Mutating a nanobody against a DUF3006 protein

The target is a DUF3006 domain-containing protein from Eubacteriales: MKQRAIVDRFEGEFIILECDDGKYIKINRANAPAMVGEGMVVWYEDDRILSIDEAETARQEYDLQKRFERLLGRRNLM

The starting nanobody, numbered sequentially along its chain: QVQLVETGGGLVQTGGSLRLSCKASGRTFSGYTMGWFRQAPGKERDFVAKIGHSGFRPTYADSVKGRFTISRDNASNMVYLLMNNLKPEDTAVYYCAATNSLEGPFDRASEYDYWGQGTQVTVSS

Predicted starting complex, target first:
Amino acid sequence: MKQRAIVDRFEGEFIILECDDGKYIKINRANAPAMVGEGMVVWYEDDRILSIDEAETARQEYDLQKRFERLLGRRNLM
Amino acid sequence: QVQLVETGGGLVQTGGSLRLSCKASGRTFSGYTMGWFRQAPGKERDFVAKIGHSGFRPTYADSVKGRFTISRDNASNMVYLLMNNLKPEDTAVYYCAATNSLEGPFDRASEYDYWGQGTQVTVSS
């Protein structure tokens, strides 16, 4: 069953994914599309990254920006 | 070694707001999971919130969901906890914590390697 995760960072030959439950897993870069980057939402299964979820990636980038704006107030984010 | 310093605690009335800050120093914070915990007198340190390196998916204790917001700024090595609609039961010493472990889920104090000295938050009726 494929699952969704966020690319948290790269460590050597591994891609570190943050799963929906907050746990982390390692996936070898050889088992991922070449275009995978930090902050992307991906679908994975059986130690492979299958695809990038571009729509969800954009939504989560938007949510992150809104959280940061709330933290700093309106005048610092114009 | 990583040194964590919390600021922003104080006395606030019920319904009020407060923003805590945690400055990490001594090395790059890249790859660390950051958490906030709190400890009331005579109780264990309770999980409040955590945030991974990417900053995209924070996790909160049920008792603070919708009221608290964790954020991080990796460029400044800062982690924040914005606390809204504070209640007397939020009164505690708040601690910033850090780990580079992958062995989640990071909602228990025993999973964190580095700790600040804490900042007092007191919510009056």

All structures and binding effects here are predicted by a model, and none has been measured in an experiment.

The first variant combines G31D in CDR1 with F56W in CDR2, and predicted binding is essentially unchanged. Position 31 only grazes target R9 either way. The binder's F56 lies against target I6, G39, Q60, E61 and L64, and its backbone hydrogen bonds to R67. Tryptophan keeps I6 and Q60 but trades the rest for R4, A5, E18 and V41. The larger ring seems to exchange one patch for a comparable one, and the starting design remains the parent.

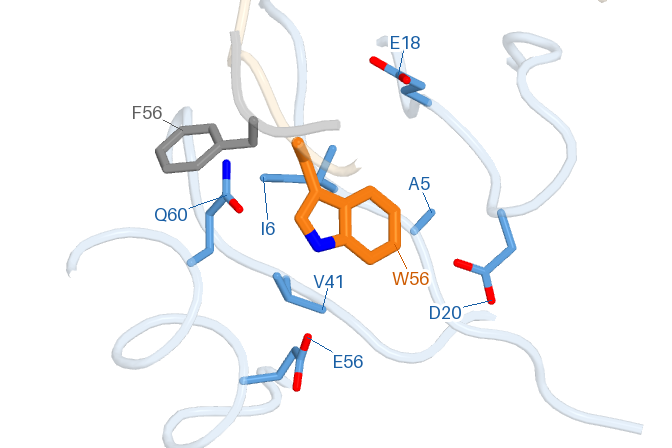
F56W near target A5, I6, E18 and Q60, with the old side chain in gray, the new one in orange and target residues in blue. Each close-up shows one of several predicted models, with close polar atoms joined by dashes; the text counts only contacts that most of the models share.

Pairing T33F in CDR1 with R57V in CDR2 reduces predicted binding. In the parent, T33 just reaches target Y24, while R57 rests on target I6 and forms a salt bridge with D20. Valine cannot make that bridge, and phenylalanine may crowd the tyrosine. The model cannot place this variant confidently, so either could be responsible.

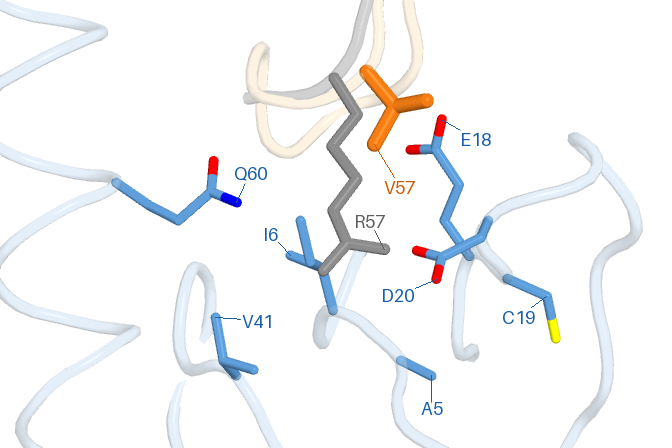
R57V among target I6, E18, C19 and D20.

With L102G and F106A, both in CDR3, predicted binding is reduced. The binder's L102 and F106 both lean on target Y24, and L102 also meets K26. No reliable complex emerges, plausibly because the two mutations strip away the hydrophobic side chains that cover the tyrosine.

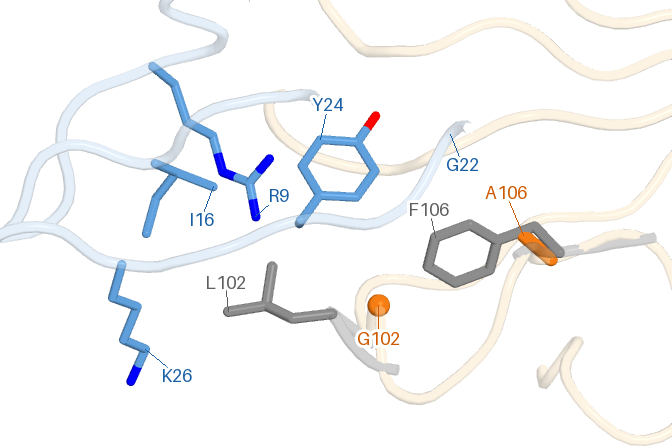
L102G and F106A near target I16, Y24 and K26, with the variant laid onto the parent's pose.

G55S in CDR2 together with L102Q also lowers predicted binding. The binder's G55 hydrogen bonds to target R67 through its backbone, which serine could do in principle. Glutamine puts a polar amide where leucine meets target Y24 and K26, perhaps a poorer match. The pose is uncertain, and the two effects cannot be separated.

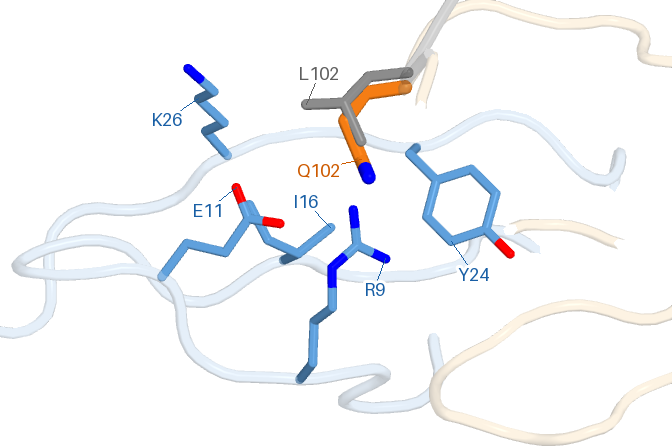
L102Q near target I16, Y24 and K26, with the variant overlaid on the parent's pose.

Next come G31R and K50Q, and predicted binding is reduced. G31R puts a positive charge near target R9, while K50Q removes the charge that pairs CDR2 with target E18. Both look electrostatically unfavorable, though without a dependable structure that remains an inference.

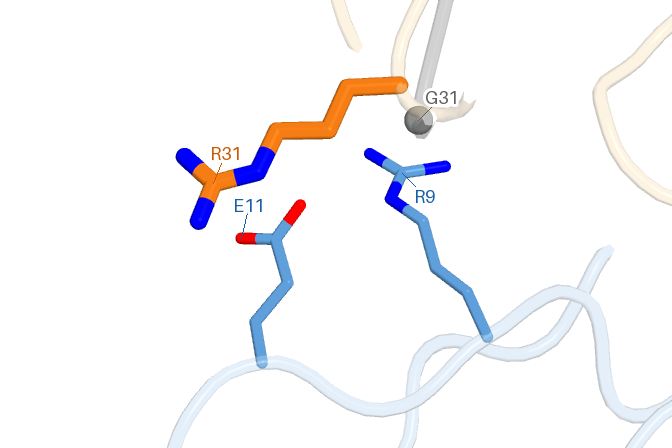
G31R beside target R9 and E11.

Combining F56R with L102F improves predicted binding. The binder's R56 still lies along target I6, G39, Q60 and E61. It gives up L64 and the bond to R67, but adds a hydrogen bond to the G39 backbone and a salt bridge with E61. Arginine suits such a mixed surface because it has a nonpolar stem and a charged tip. In CDR3, F102 keeps target Y24 and K26, reaches I16 and forms a backbone-to-backbone hydrogen bond with Y24. Either mutation could explain the gain, and both go into the new parent.

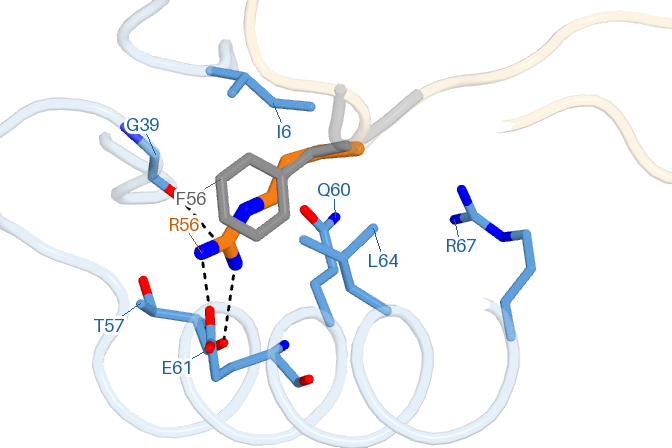
F56R among target I6, G39, Q60, E61 and L64.

P105Q in CDR3 reduces predicted binding. The binder's P105 has no steady contact with the target, and the variant cannot be docked with confidence, so the contacts offer no explanation. Proline restricts the backbone and may help shape the loop in this parent.

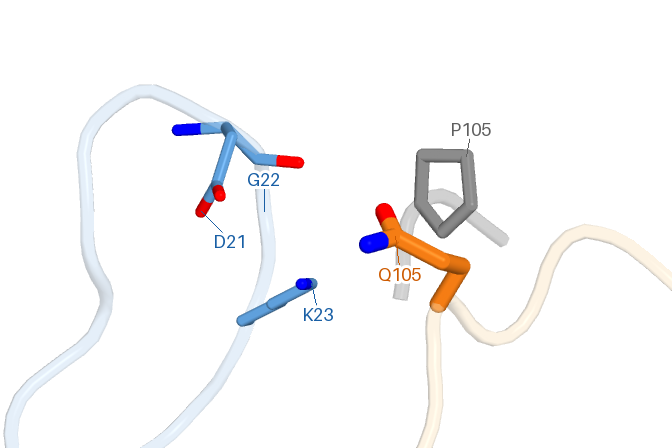
P105Q next to target D21, G22 and K23.

Predicted binding also falls with K50G. The binder's lysine forms a salt bridge with target E18, whereas glycine makes no lasting contact. As a single mutation, this is clearer evidence that the lysine contributes.

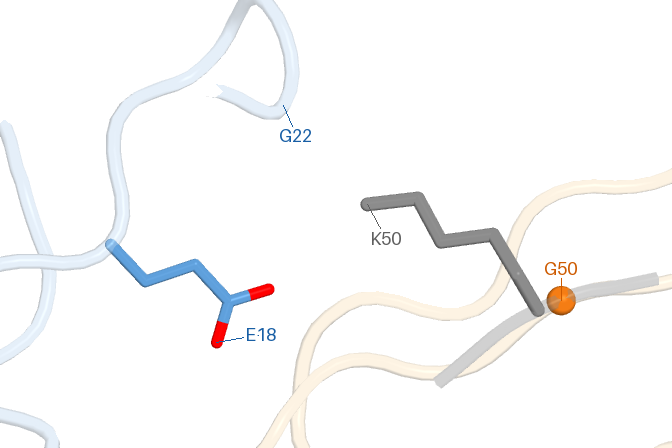
K50G near target E18 and G22.

H53E and G55Y, both in CDR2, greatly reduce predicted binding. The binder's H53 sits against target D8 and R9, with hydrogen bonds to D8 through its backbone and to E38. Glutamate would put a negative charge between two acids, and tyrosine adds a large ring where G55 approaches the target helix at R67. Repulsion and crowding are both plausible, but there is no trustworthy pose to check.

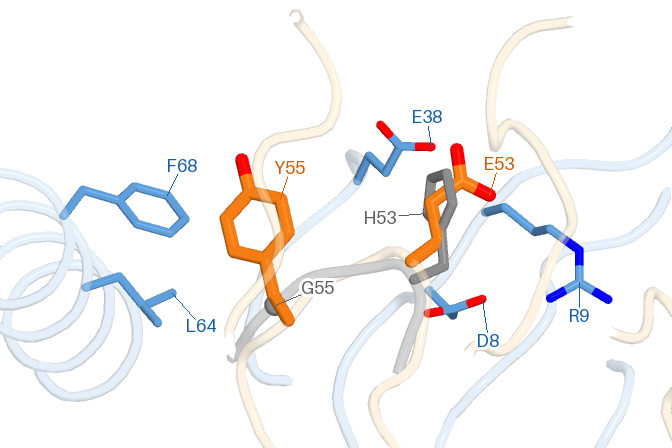
H53E and G55Y near target D8, R9, E38, L64 and F68.

With G55A, predicted binding is improved. Alanine retains the backbone hydrogen bond to target R67, and over in CDR3, F102 picks up target I25. The methyl group gains no clear contact of its own, so the reason is uncertain. It may steady the loop while being small enough to fit beside the helix. This variant becomes the parent.

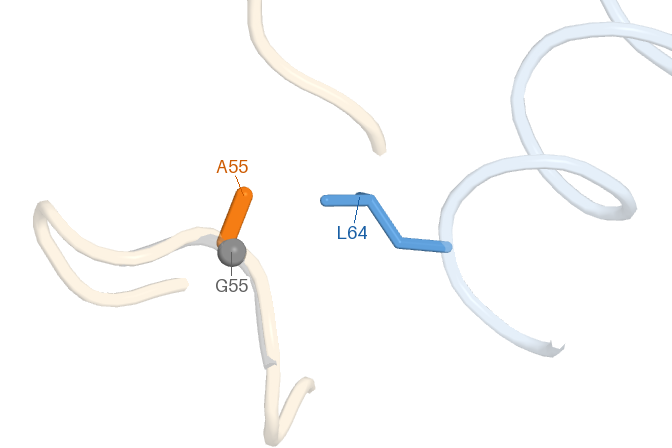
G55A beside target L64.

P58G in CDR2 reduces predicted binding. The binder's proline rests against target R67, and glycine loses that contact. CDR2 picks up a few others with target D8, R9 and R67, but F102 loses its hydrogen bond to Y24 and its contact with I25. The rigid ring probably both supplies a surface and holds the binder in position.

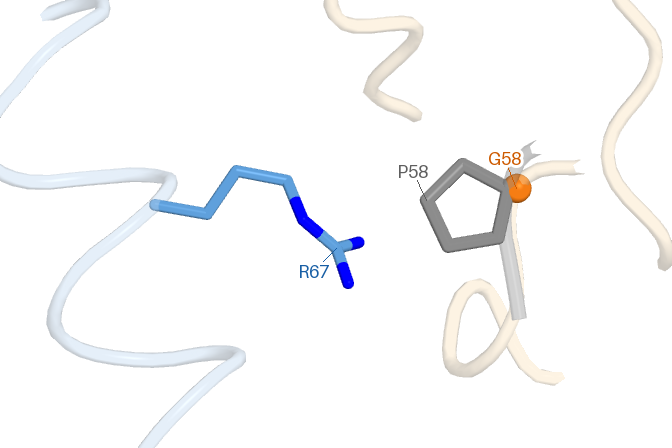
P58G next to target R67.

For I51N in CDR2 with G104D in CDR3, predicted binding is sharply reduced. The original residues only brush the target, I51 at R67 and G104 at G22 and K23, and the variant has no well-defined pose. Position 51 usually points into a nanobody's core, where asparagine fits poorly, and position 104 may lack room for a side chain.

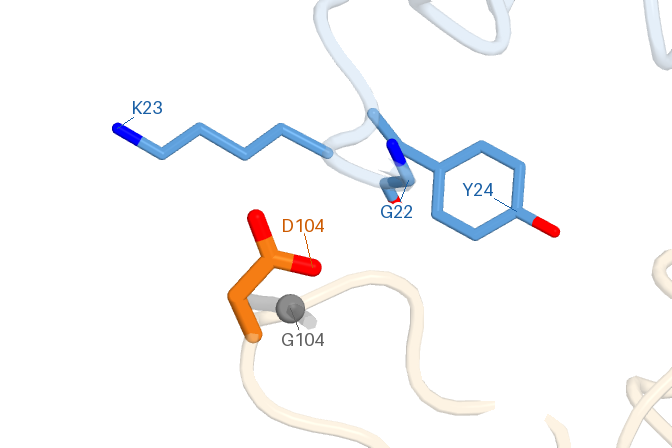
G104D near target G22, K23 and Y24.

R57H lowers predicted binding. Histidine still touches target I6 and D20, but the arginine's salt bridge with D20 and hydrogen bond to the C19 backbone are gone. As with the earlier valine, a shorter, largely uncharged side chain seems unable to do this job.

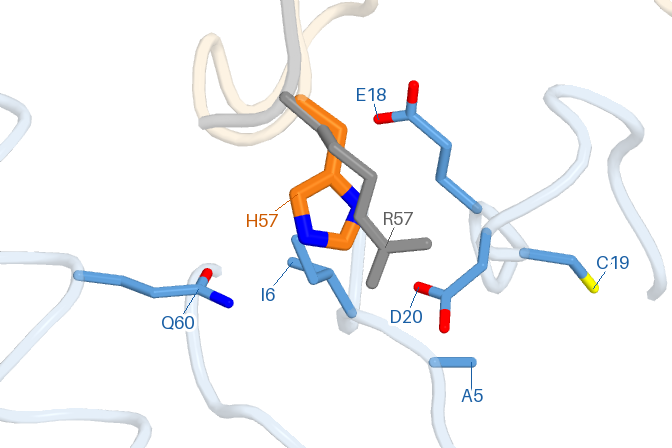
R57H among target I6, C19 and D20.

Predicted binding is reduced by G31Q. In this parent, the backbone of G31 hydrogen bonds to target R9, whereas glutamine merely rests against it. The binder's H53 gains a hydrogen bond to the target D8 backbone, and F102 loses target I25. Aspartate was tolerated here alongside F56W, so glycine is not essential, but the longer glutamine and arginine may hinder a close approach to R9.

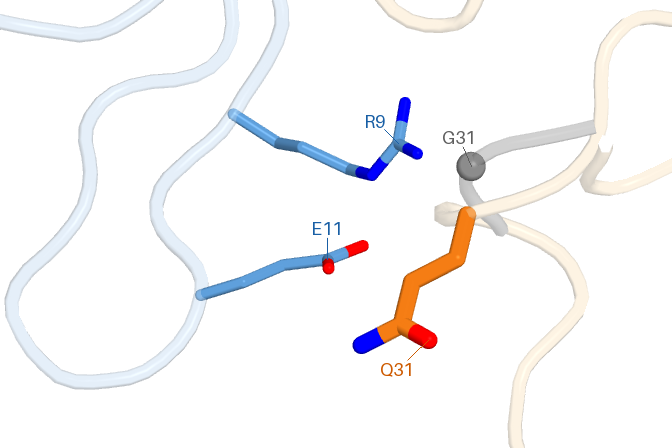
G31Q beside target R9 and E11.

T33V together with P105Q improves predicted binding. Valine replaces the threonine's hydrogen bond to target Y24 with nonpolar packing. Q105 hydrogen bonds to the target D21 backbone and lies against K23, where proline hardly reached D21. The neighbors adjust too: binder K50 trades its salt bridge with E18 for a hydrogen bond to the G22 backbone, H53 gains R9, and F102 lets go of Y24.

P105Q alone was unfavorable in an earlier parent, so its effect may depend on V33 or A55, or the valine may supply the gain. T33V is not tested alone, and both mutations pass into the new parent.

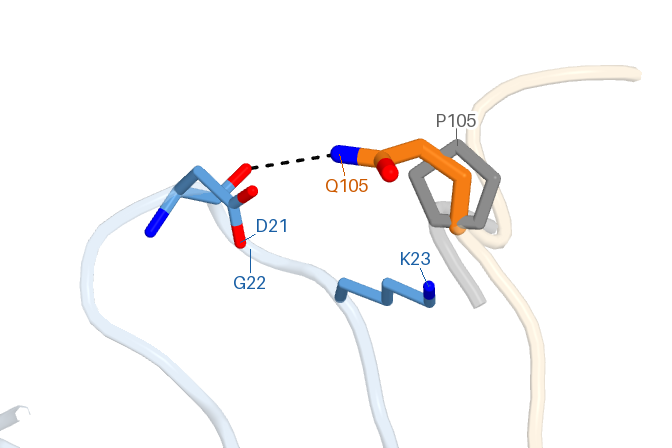
P105Q beside target D21, G22 and K23, with the previous binder laid onto the new pose.

S54K in CDR2 reduces predicted binding. The serine's backbone hydrogen bonds to target D8. Lysine touches D8, E38 and G39, but loses that bond and forms no salt bridge with either acid. The binder's H53 also loses target R9, and the framework shifts on the helix, with R19 leaving L71 and T69 moving from R67 to L71. The long side chain appears to disturb a close fit.

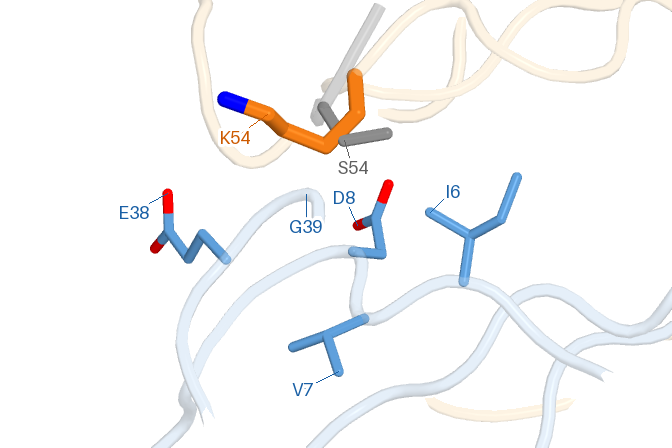
S54K near target D8, E38 and G39.

With G52S and G104L, predicted binding drops steeply. The binder's G52 in CDR2 skims target D8 and Y24, and G104 now makes a backbone-to-backbone hydrogen bond with Y24. The model finds no convincing complex. Both glycines may occupy tight spots, which would also fit the variant containing G104D, but neither is changed alone.

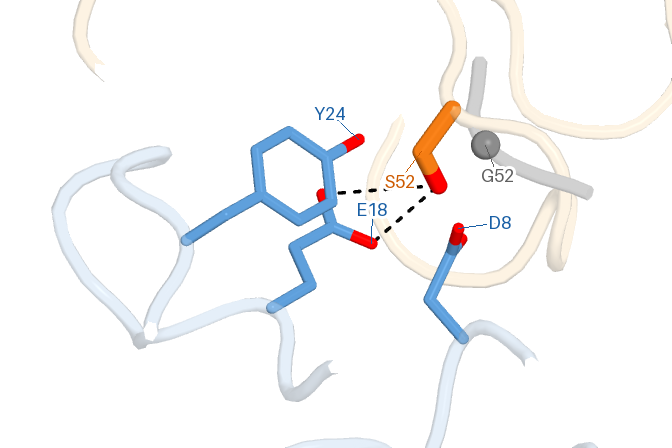
G52S near target D8, E18 and Y24.

V33F with A55L leaves predicted binding greatly reduced. The binder's V33 fits against target Y24, and the A55 backbone bonds to target R67. The variant has no reliable pose, and crowding is a likely cause: every variant with phenylalanine at 33, or anything larger than alanine at 55, has fared worse, although always with a second mutation.

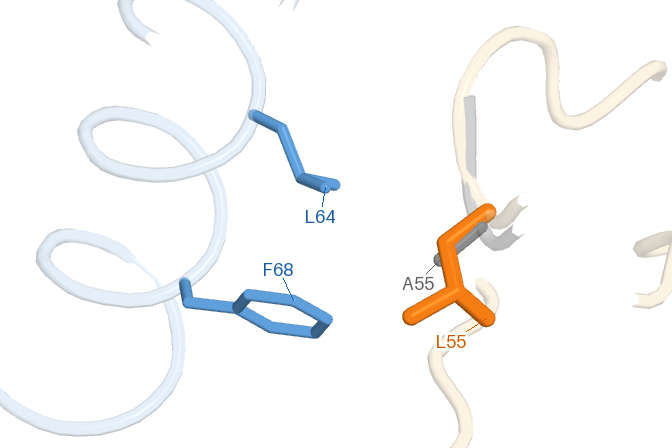
A55L next to target L64 and F68.

The best design carries T33V, G55A, F56R, L102F and P105Q. Its predicted binding is greatly improved over the start, and its modelled interface is moderately confident.

Its sequence is: QVQLVETGGGLVQTGGSLRLSCKASGRTFSGYVMGWFRQAPGKERDFVAKIGHSARRPTYADSVKGRFTISRDNASNMVYLLMNNLKPEDTAVYYCAATNSFEGQFDRASEYDYWGQGTQVTVSS

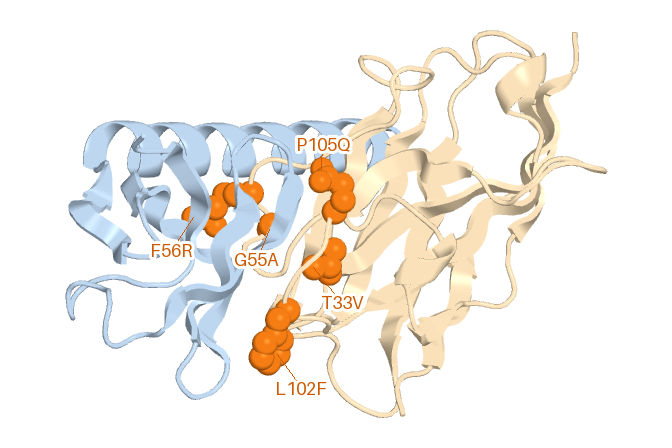
The final complex, with the target in pale blue, the binder in pale orange and the side chains that differ from the start as orange spheres.

The predictions favor a binder that spans the target's strands and the neighboring helix. CDR2 carries much of this interface. It does best with arginine at 57 for target D20, lysine at 50 near E18 and G22, and proline at 58 against R67. Arginine at 56 fits along I6, G39, Q60 and E61, though aromatic residues are also accommodated. H53, a small residue at 54 and alanine at 55 go with backbone hydrogen bonds to D8 and R67. Framework residues R19, T69, Y80 and L82 cover the helix around R70 and L71, but their importance is untested.

On the strands, target Y24 appears to want the compact V33 and aromatic F106 against it, with G104 pairing to its backbone. A large hydrophobic residue at 102 is favored, ending up on target E11 and I16, while glutamine at 105 reaches D21 and K23 but is supported only in combination with V33.

The predictions argue against removing K50, R57 or P58, and against long side chains at 31 or 54. Less directly, since the evidence comes from paired mutations, they also disfavor bulk at 33 or 55, an acid at 53, a polar residue at 51, trimming 102 and 106, and replacing the glycines at 52 and 104.